Biochemist: A tryptophan, with its broad indole ring, sits on a helix of our target, a Kribbella protein containing a resolvase/invertase-type recombinase catalytic domain. The binder is a nanobody, numbered sequentially rather than by an antibody scheme.

The target sequence is: MTSSELYGFLHEDAFTSARQADDARSRMAAFAERWDFRLTKVYAEVGGNASSAFEQLREAVNEHGVPVVVHSAAHLAPYGDVRTILNELEEPSGLPVMASEAY

The starting nanobody is: QVQLQESGGGLVQAGGSLRLSCAVSGSTLKRYPMDWYRQAPGKQRELVASLFLERRIKYADSVKGRFTITRDNAKNTVYLQMNSLKPEDTAVYYCHAIKLRATEGALANDYWGQGTQVTVSS

Predicted complex (target, then binder):
């Protein structure tokens, strides 16, 4: 049985240390494994580049219809209304945007 | 407030069958991955079966081919059909739900039922 793809998104500037960011990535990978997804790409917003990773995620989701896991919905807040963004990201795949932070 | 209530446990002879039920209240079942876990005395809780929405089902190797997880959205209930039961299946069985969707101001939460005892005699 072939696992479906999953894209990840997180905002690295939201963490106080590289270790916290690495832990978040590890949680995201563990989340994907638990639910039988292949986490094929993690879009990470890093230092001063407030929207380029998010825009790349949006374009990839619209083009490929791959579902999304975020570290936290709070990481979407810089880009607009979170509910609107969640709905936009969910539409191409038909699956909810999932969160890994409590995993 | 999401609540889970298991039922259907009991005493059964080896080779027998039981069906466990997990009724969900306070939300719709569709929004949650649902798991069955079990815990035998003195052992760690282990995953038995997992149902992701309507599509992805996983089983522990020890129960593959004998146990089937299903759901009934109209009754808001998840089932675990247990066939060909063995004494080593004796445990308290727990229903577990994980909130899936990332939502504004909410973190992923998990919810546990109270557990139901399954005892398989030889």
């Amino acid at each position: 049985m072939t696992s479906s793809e999953l894209y990840g998104f997180l905002h690295e500037d939201a963490f106080t240390s590289a270790r916290q960011a690495d832990d978040a990535r590890s949680r995201m990978a563990a989340f994907a494994e638990r639910w039988d997804f292949r986490l094929t790409k993690v879009y990470a917003e890093v230092g001063g580049n407030a929207s380029s990773a998010f825009e790349q995620l949006r374009e990839a989701v619209n083009e490929h219809g791959v579902p999304v896991v975020v570290h936290s919905a709070a990481h979407l807040a810089p880009y607009g209304d979170v509910r609107t963004i969640l709905n936009e990201l969910e539409e191409p795949s038909g699956l909810p945007v999932m969160a890994s932070e409590a995993y | 407030q999401v609540q889970l209530q298991e039922s259907g446990g009991g005493l059964v002879q080896a080779g027998g069958s039981l069906r466990l039920s997990c009724a969900v209240s306070g939300s719709t079942l569709k929004r949650y991955p649902m798991d069955w876990y079990r815990q035998a005395p003195g052992k760690q809780r282990e995953l038995v079966a997992s149902l992701f929405l309507e599509r992805r089902i996983k089983y522990a190797d020890s129960v593959k081919g004998r146990f089937t997880i299903t759901r009934d959205n109209a009754k808001n209930t998840v089932y675990l059909q247990m066939n060909s039961l063995k004494p080593e299946d004796t445990a308290v069985y727990y229903c577990h739900a994980i909130k899936l969707r990332a939502t504004e101001g909410a973190l992923a939460n998990d919810y546990w039922g109270q557990g139901t005892q399954v005892t398989v005699s030889s």

Structural biologist: All the structures here are predictions, and effects on binding are judged from those modelled interfaces, not measured. Each mutant is compared with the template, the best design so far.

Biochemist: What happens with K30->R in CDR1, plus I98->V, K99->N and L107->G in CDR3?

Structural biologist: The starting nanobody has no reliable placement, so its contacts are unknown. The mutant comes out ahead in the prediction and becomes the template. R30 grazes target L95, and the other three make no lasting contact. They may help by reshaping CDR3, but the contacts don't explain the gain.

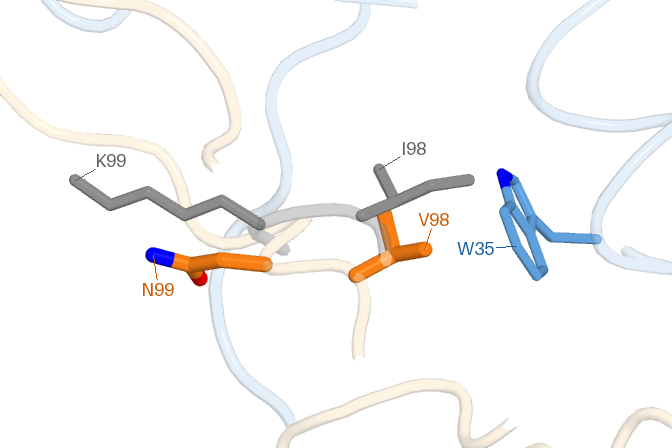
Edits I98->V and K99->N near target W35, with old side chains gray, new ones orange and target residues blue. Here and below, any dashes link polar atoms that lie close in one sampled model; the text goes by what most predictions agree on, which may be fewer bonds.

Biochemist: And A102->Y with T103->K, in CDR3?

Structural biologist: Binder A102 lies against target V97 and A99, with a main-chain hydrogen bond to V97, while T103 brushes target A73. The pair is predicted to be strongly deleterious, and no dependable binding mode remains. Tyrosine may be too large for that spot, though the lysine could also be responsible.

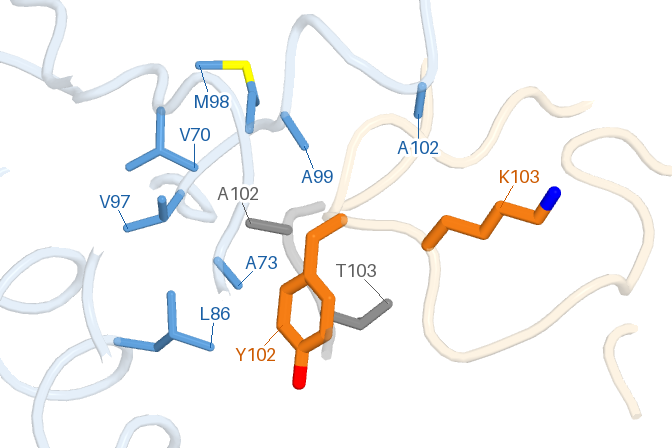
Edits A102->Y and T103->K with target A73, L86, V97 and A99.

Biochemist: What about P33->V alone?

Structural biologist: This CDR1 proline rests on the target's tryptophan, W35. The edit is predicted to be neutral, so proline stays. Valine meets the same ring, suggesting that another small nonpolar group can do the job.

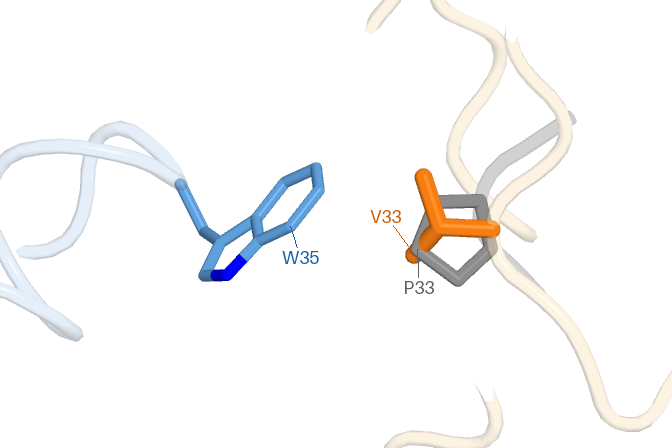
Edit P33->V beside target W35.

Biochemist: Suppose we combine P33->S, S50->N, F52->L and A102->T.

Structural biologist: P33 touches target W35, and binder A102 sits on target V97 and A99. In CDR2, F52 leans on target W35 and F37, while S50 has no steady partner. Computed binding goes down, and the nanobody's position becomes uncertain. Polar groups may suit those hydrophobic surfaces poorly, but no single edit can be blamed.

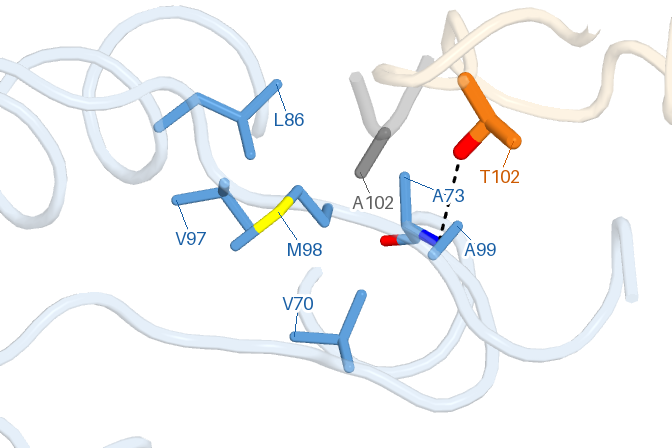
Edit A102->T with target V70, A73, V97 and A99.

Biochemist: And F52->L by itself, replacing the ring that meets target W35 and F37?

Structural biologist: It comes out level in the prediction, and the template keeps F52. Leucine holds W35 but loses F37. Elsewhere, binder E54 gains a hydrogen bond to target S4 and contact with L95, and binder A102 reaches target M98, which may compensate.

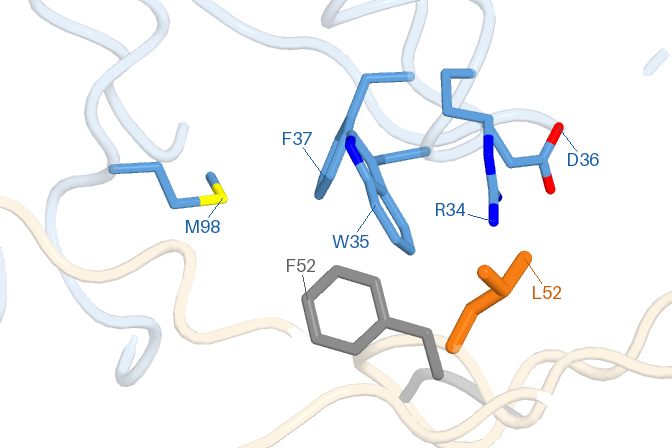
Edit F52->L with target W35, D36 and F37.

Biochemist: What does E54->N do?

Structural biologist: In the template, this CDR2 glutamate has no consistent partner. The edit is predicted to stabilize the complex greatly, and it is carried forward. N54 hydrogen-bonds to both the backbone and side chain of target D36 and lies against F37, while binder F52 shifts from F37 to D36. A neutral amide can donate hydrogen bonds to an aspartate that glutamate would repel, which probably explains the gain.

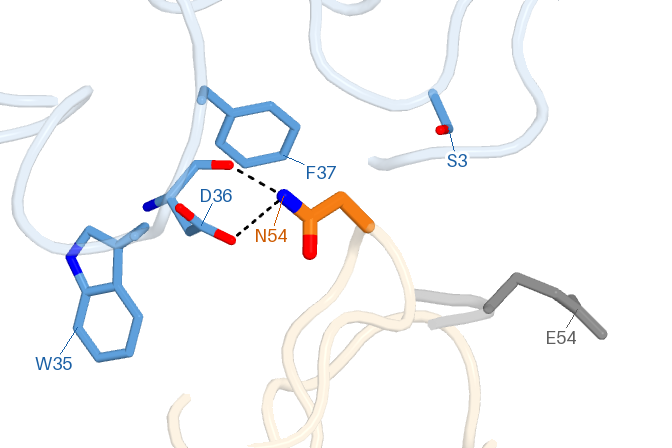
Edit E54->N near target W35, D36 and F37, with the old binder laid onto the new pose.

Biochemist: How about G107->Y in CDR3?

Structural biologist: The glycine only skims the target's own A102. Computed binding is essentially unchanged, so G107 remains. Tyrosine makes fuller contact with that alanine, but such a small surface may offer little reward.

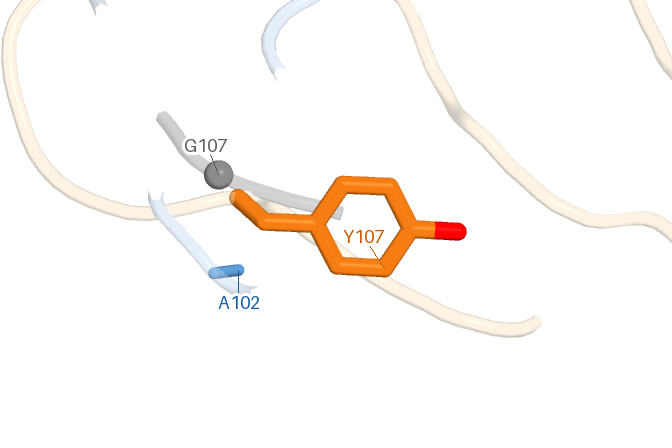
Edit G107->Y beside target A102.

Biochemist: Take L53->I, A102->V, E104->L and A108->E together.

Structural biologist: L53, in CDR2, contacts target F37 and P96, and binder A102 holds target V97. E104 has no steady contact, and A108 grazes target A102 and Y103. This mutant is disfavored by the calculation. Yet V102 nestles among target V70, S72, A73, L86, V97 and A99, L104 reaches target V82, R83 and L86, and binder R31 gains target G94 and P96. I53 trades P96 for L95, and E108 makes no lasting contact. The branched isoleucine or the new charge might offset the added packing, but the contacts don't settle it.

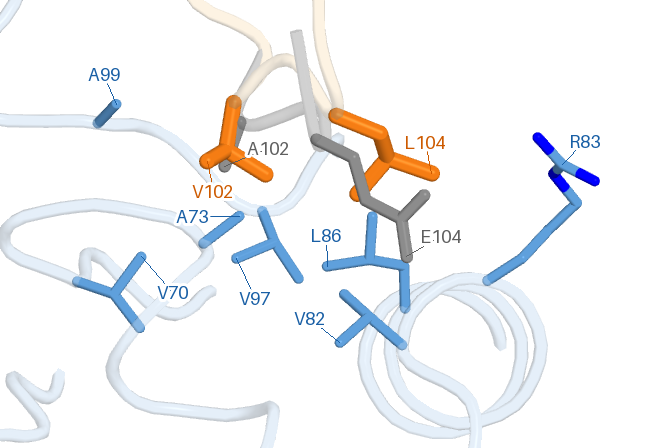
Edits A102->V and E104->L with target V70, A73, V82, R83, L86 and V97.

Biochemist: What of L53->F, N54->L, R101->Q and A102->L?

Structural biologist: L53 and N54 cover target F37, with N54 bonded to D36. In CDR3, R101 forms a salt bridge with target E90 and lies on P96, and A102 pairs with target V97. These edits are predicted to destabilize the complex severely, leaving no trustworthy arrangement. Losing both the amide and the charge is a plausible cause, and added bulk could contribute.

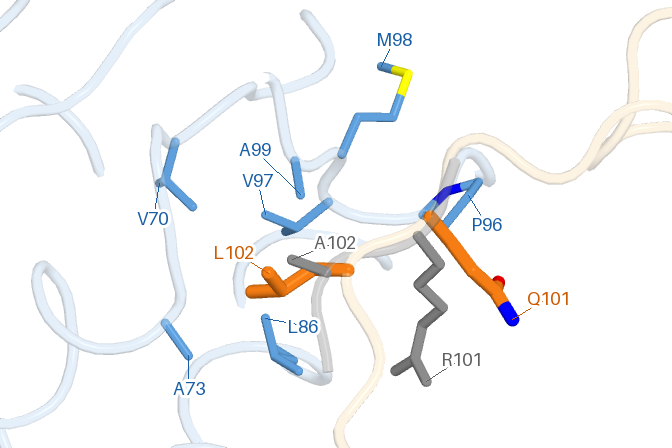
Edits A102->L and R101->Q with target L86, P96 and V97.

Biochemist: And R30->Y in CDR1?

Structural biologist: R30 here donates a hydrogen bond to the backbone of target G94. The calculation has no real preference, so arginine is retained. Tyrosine hardly reaches G94, which suggests that the bond contributes little.

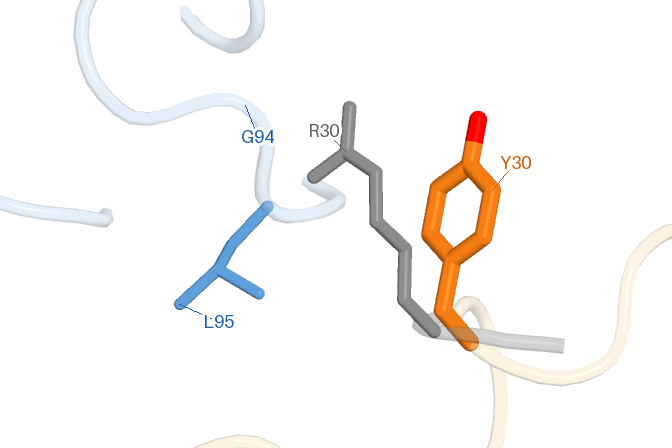
Edit R30->Y near target G94 and L95.

Biochemist: How does a mutant with P33->F, L100->F, E104->S and D110->F fare?

Structural biologist: P33 touches target W35. L100, in CDR3, sits among target F31, W35, M98 and Y103, with a main-chain bond to A99. E104 has no regular partner, and D110 brushes target Y103. The mutant comes out far behind in the prediction. F33 adds target F37 and M98, F100 adds target A102, and binder D35 gains a salt bridge to target R34, while S104 and F110 engage nothing steadily. The contacts don't explain the loss, though two new rings around W35 might strain the fit.

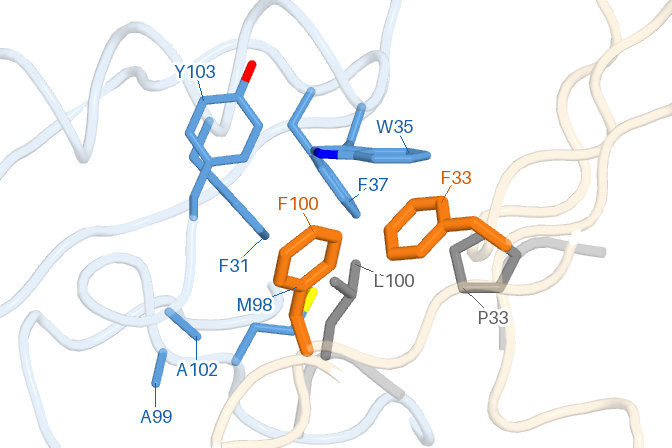
Edits L100->F and P33->F with target F31, W35, F37, M98 and Y103.

Biochemist: What about A102->V with N109->R?

Structural biologist: Binder A102 contacts only target V97, and N109, also in CDR3, has no steady partner. Computed binding goes up, and both edits enter the template. V102 keeps the main-chain bond to V97 and adds target V70, S72, A73, L86 and A99. R109 just grazes target A102, and binder R31 settles onto target P96. Valine filling a largely hydrophobic pocket is the likeliest reason, but it isn't tested alone, and the same packing accompanies a loss in the earlier mutant containing it.

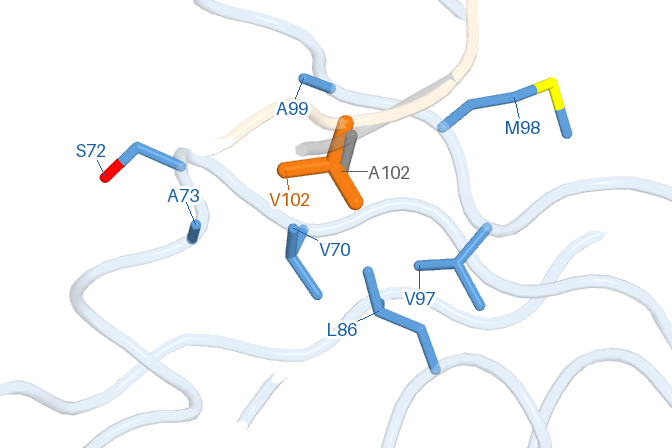
Edit A102->V among target V70, S72, A73, L86, V97 and A99.

Biochemist: Consider R30->P, L53->I, L100->Q and V102->I.

Structural biologist: R30 skims target G94 and L95, and L53 covers target F37, L95 and P96. L100 occupies the aromatic patch at target W35, and V102 its pocket. The calculation strongly disfavors this set, and the nanobody cannot be placed with confidence. A polar glutamine among aromatic rings is a reasonable suspect, though isoleucine could overfill the pocket and proline could distort CDR1.

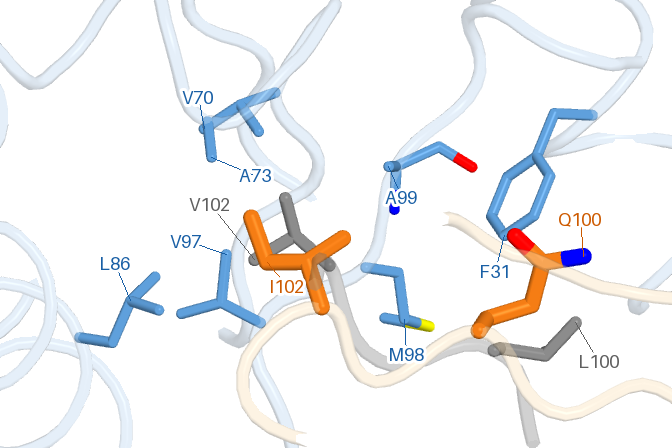
Edits V102->I and L100->Q with target F31, V70, L86, V97 and M98.

Biochemist: And R31->N with K58->N?

Structural biologist: R31, in CDR1, forms a salt bridge with target E90 and rests on P96. K58, in CDR2, has no persistent contact. The pair is predicted to be deleterious. N31 loses the bridge and scarcely meets P96, and N58 still has no partner. The missing bridge could matter, but so could an indirect effect of K58->N.

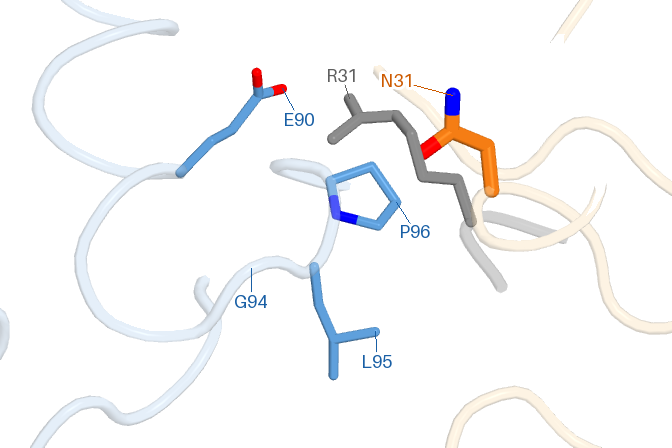
Edit R31->N with target E90, G94, L95 and P96.

Biochemist: What if R31->N is paired with P33->A instead?

Structural biologist: That again replaces the arginine at target E90, along with the proline on target W35. This combination is predicted to be neutral, and the template stands. N31 rests on target P96 and A33 on W35. Binder L53 and R56 gain target M98 and S4, respectively, while L100 loses its bond to target A99 and V102 loses target V70 and S72. The R31 bridge therefore looks dispensable here, and its loss alone probably doesn't explain the previous mutant.

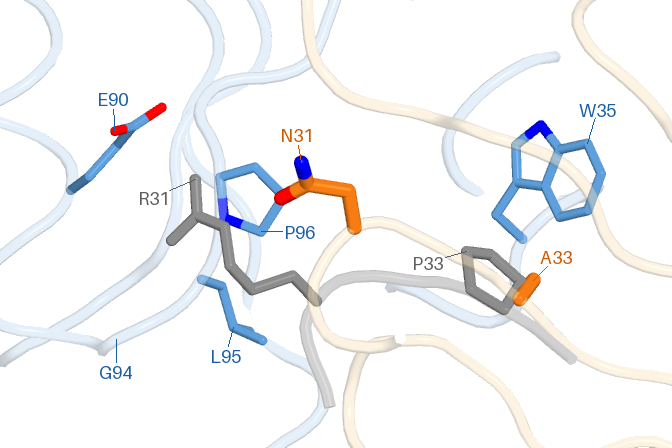
Edits R31->N and P33->A with target W35, E90 and P96.

Biochemist: What happens with F52->D, R56->Y, R101->A and E104->W?

Structural biologist: F52 lies on target W35 and D36. R56, in CDR2, and R101 form salt bridges with target D36 and E90, respectively, and E104 brushes target A73 and V82. Computed binding drops sharply. D52 puts a negative charge beside D36, and both bridges vanish, although Y56 touches target M1 and D36, A101 keeps target P96, and W104 lies against A73 and V82. Poorer charge matching probably outweighs that packing.

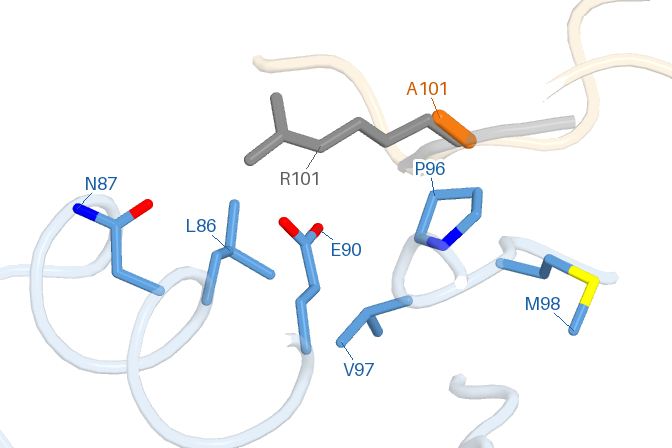
Edit R101->A with target N87, E90 and P96.

Biochemist: Which design is best overall?

Structural biologist: The template carrying K30->R, E54->N, I98->V, K99->N, A102->V, L107->G and N109->R. It comes out far ahead of the start in the prediction, with a moderately confident interface.

Its sequence is: QVQLQESGGGLVQAGGSLRLSCAVSGSTLRRYPMDWYRQAPGKQRELVASLFLNRRIKYADSVKGRFTITRDNAKNTVYLQMNSLKPEDTAVYYCHAVNLRVTEGAGARDYWGQGTQVTVSS

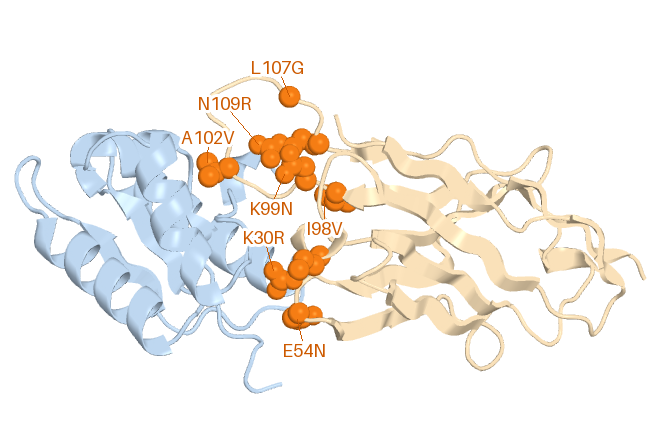
The whole final complex, with the target pale blue, the binder pale orange and side chains that differ from the start as orange spheres.

Biochemist: So what does this target want from a binder?

Structural biologist: The predictions favor moderately sized hydrophobic residues in CDR3: leucine at 100 against target F31, W35, M98 and Y103, and valine at 102 in the pocket by target V70 and L86. Their backbones pair with target A99 and V97. Binder P33, F52 and V98 surround W35, with valine or alanine tolerated at 33 and leucine at 52, while L53 covers target F37, L95 and P96.

At the acidic edges, they favor hydrogen-bond donors and positive charge. Asparagine at 54, facing target D36, has the clearest support. Arginines at 56 and 101 meet target D36 and E90, while the one at 31 seems replaceable.

They argue against acidic residues near D36 and, on the weaker evidence of combined edits, against bulky residues at 33 or 102 and polar or aromatic replacements at 100. Extra contact alone does not reliably raise computed binding.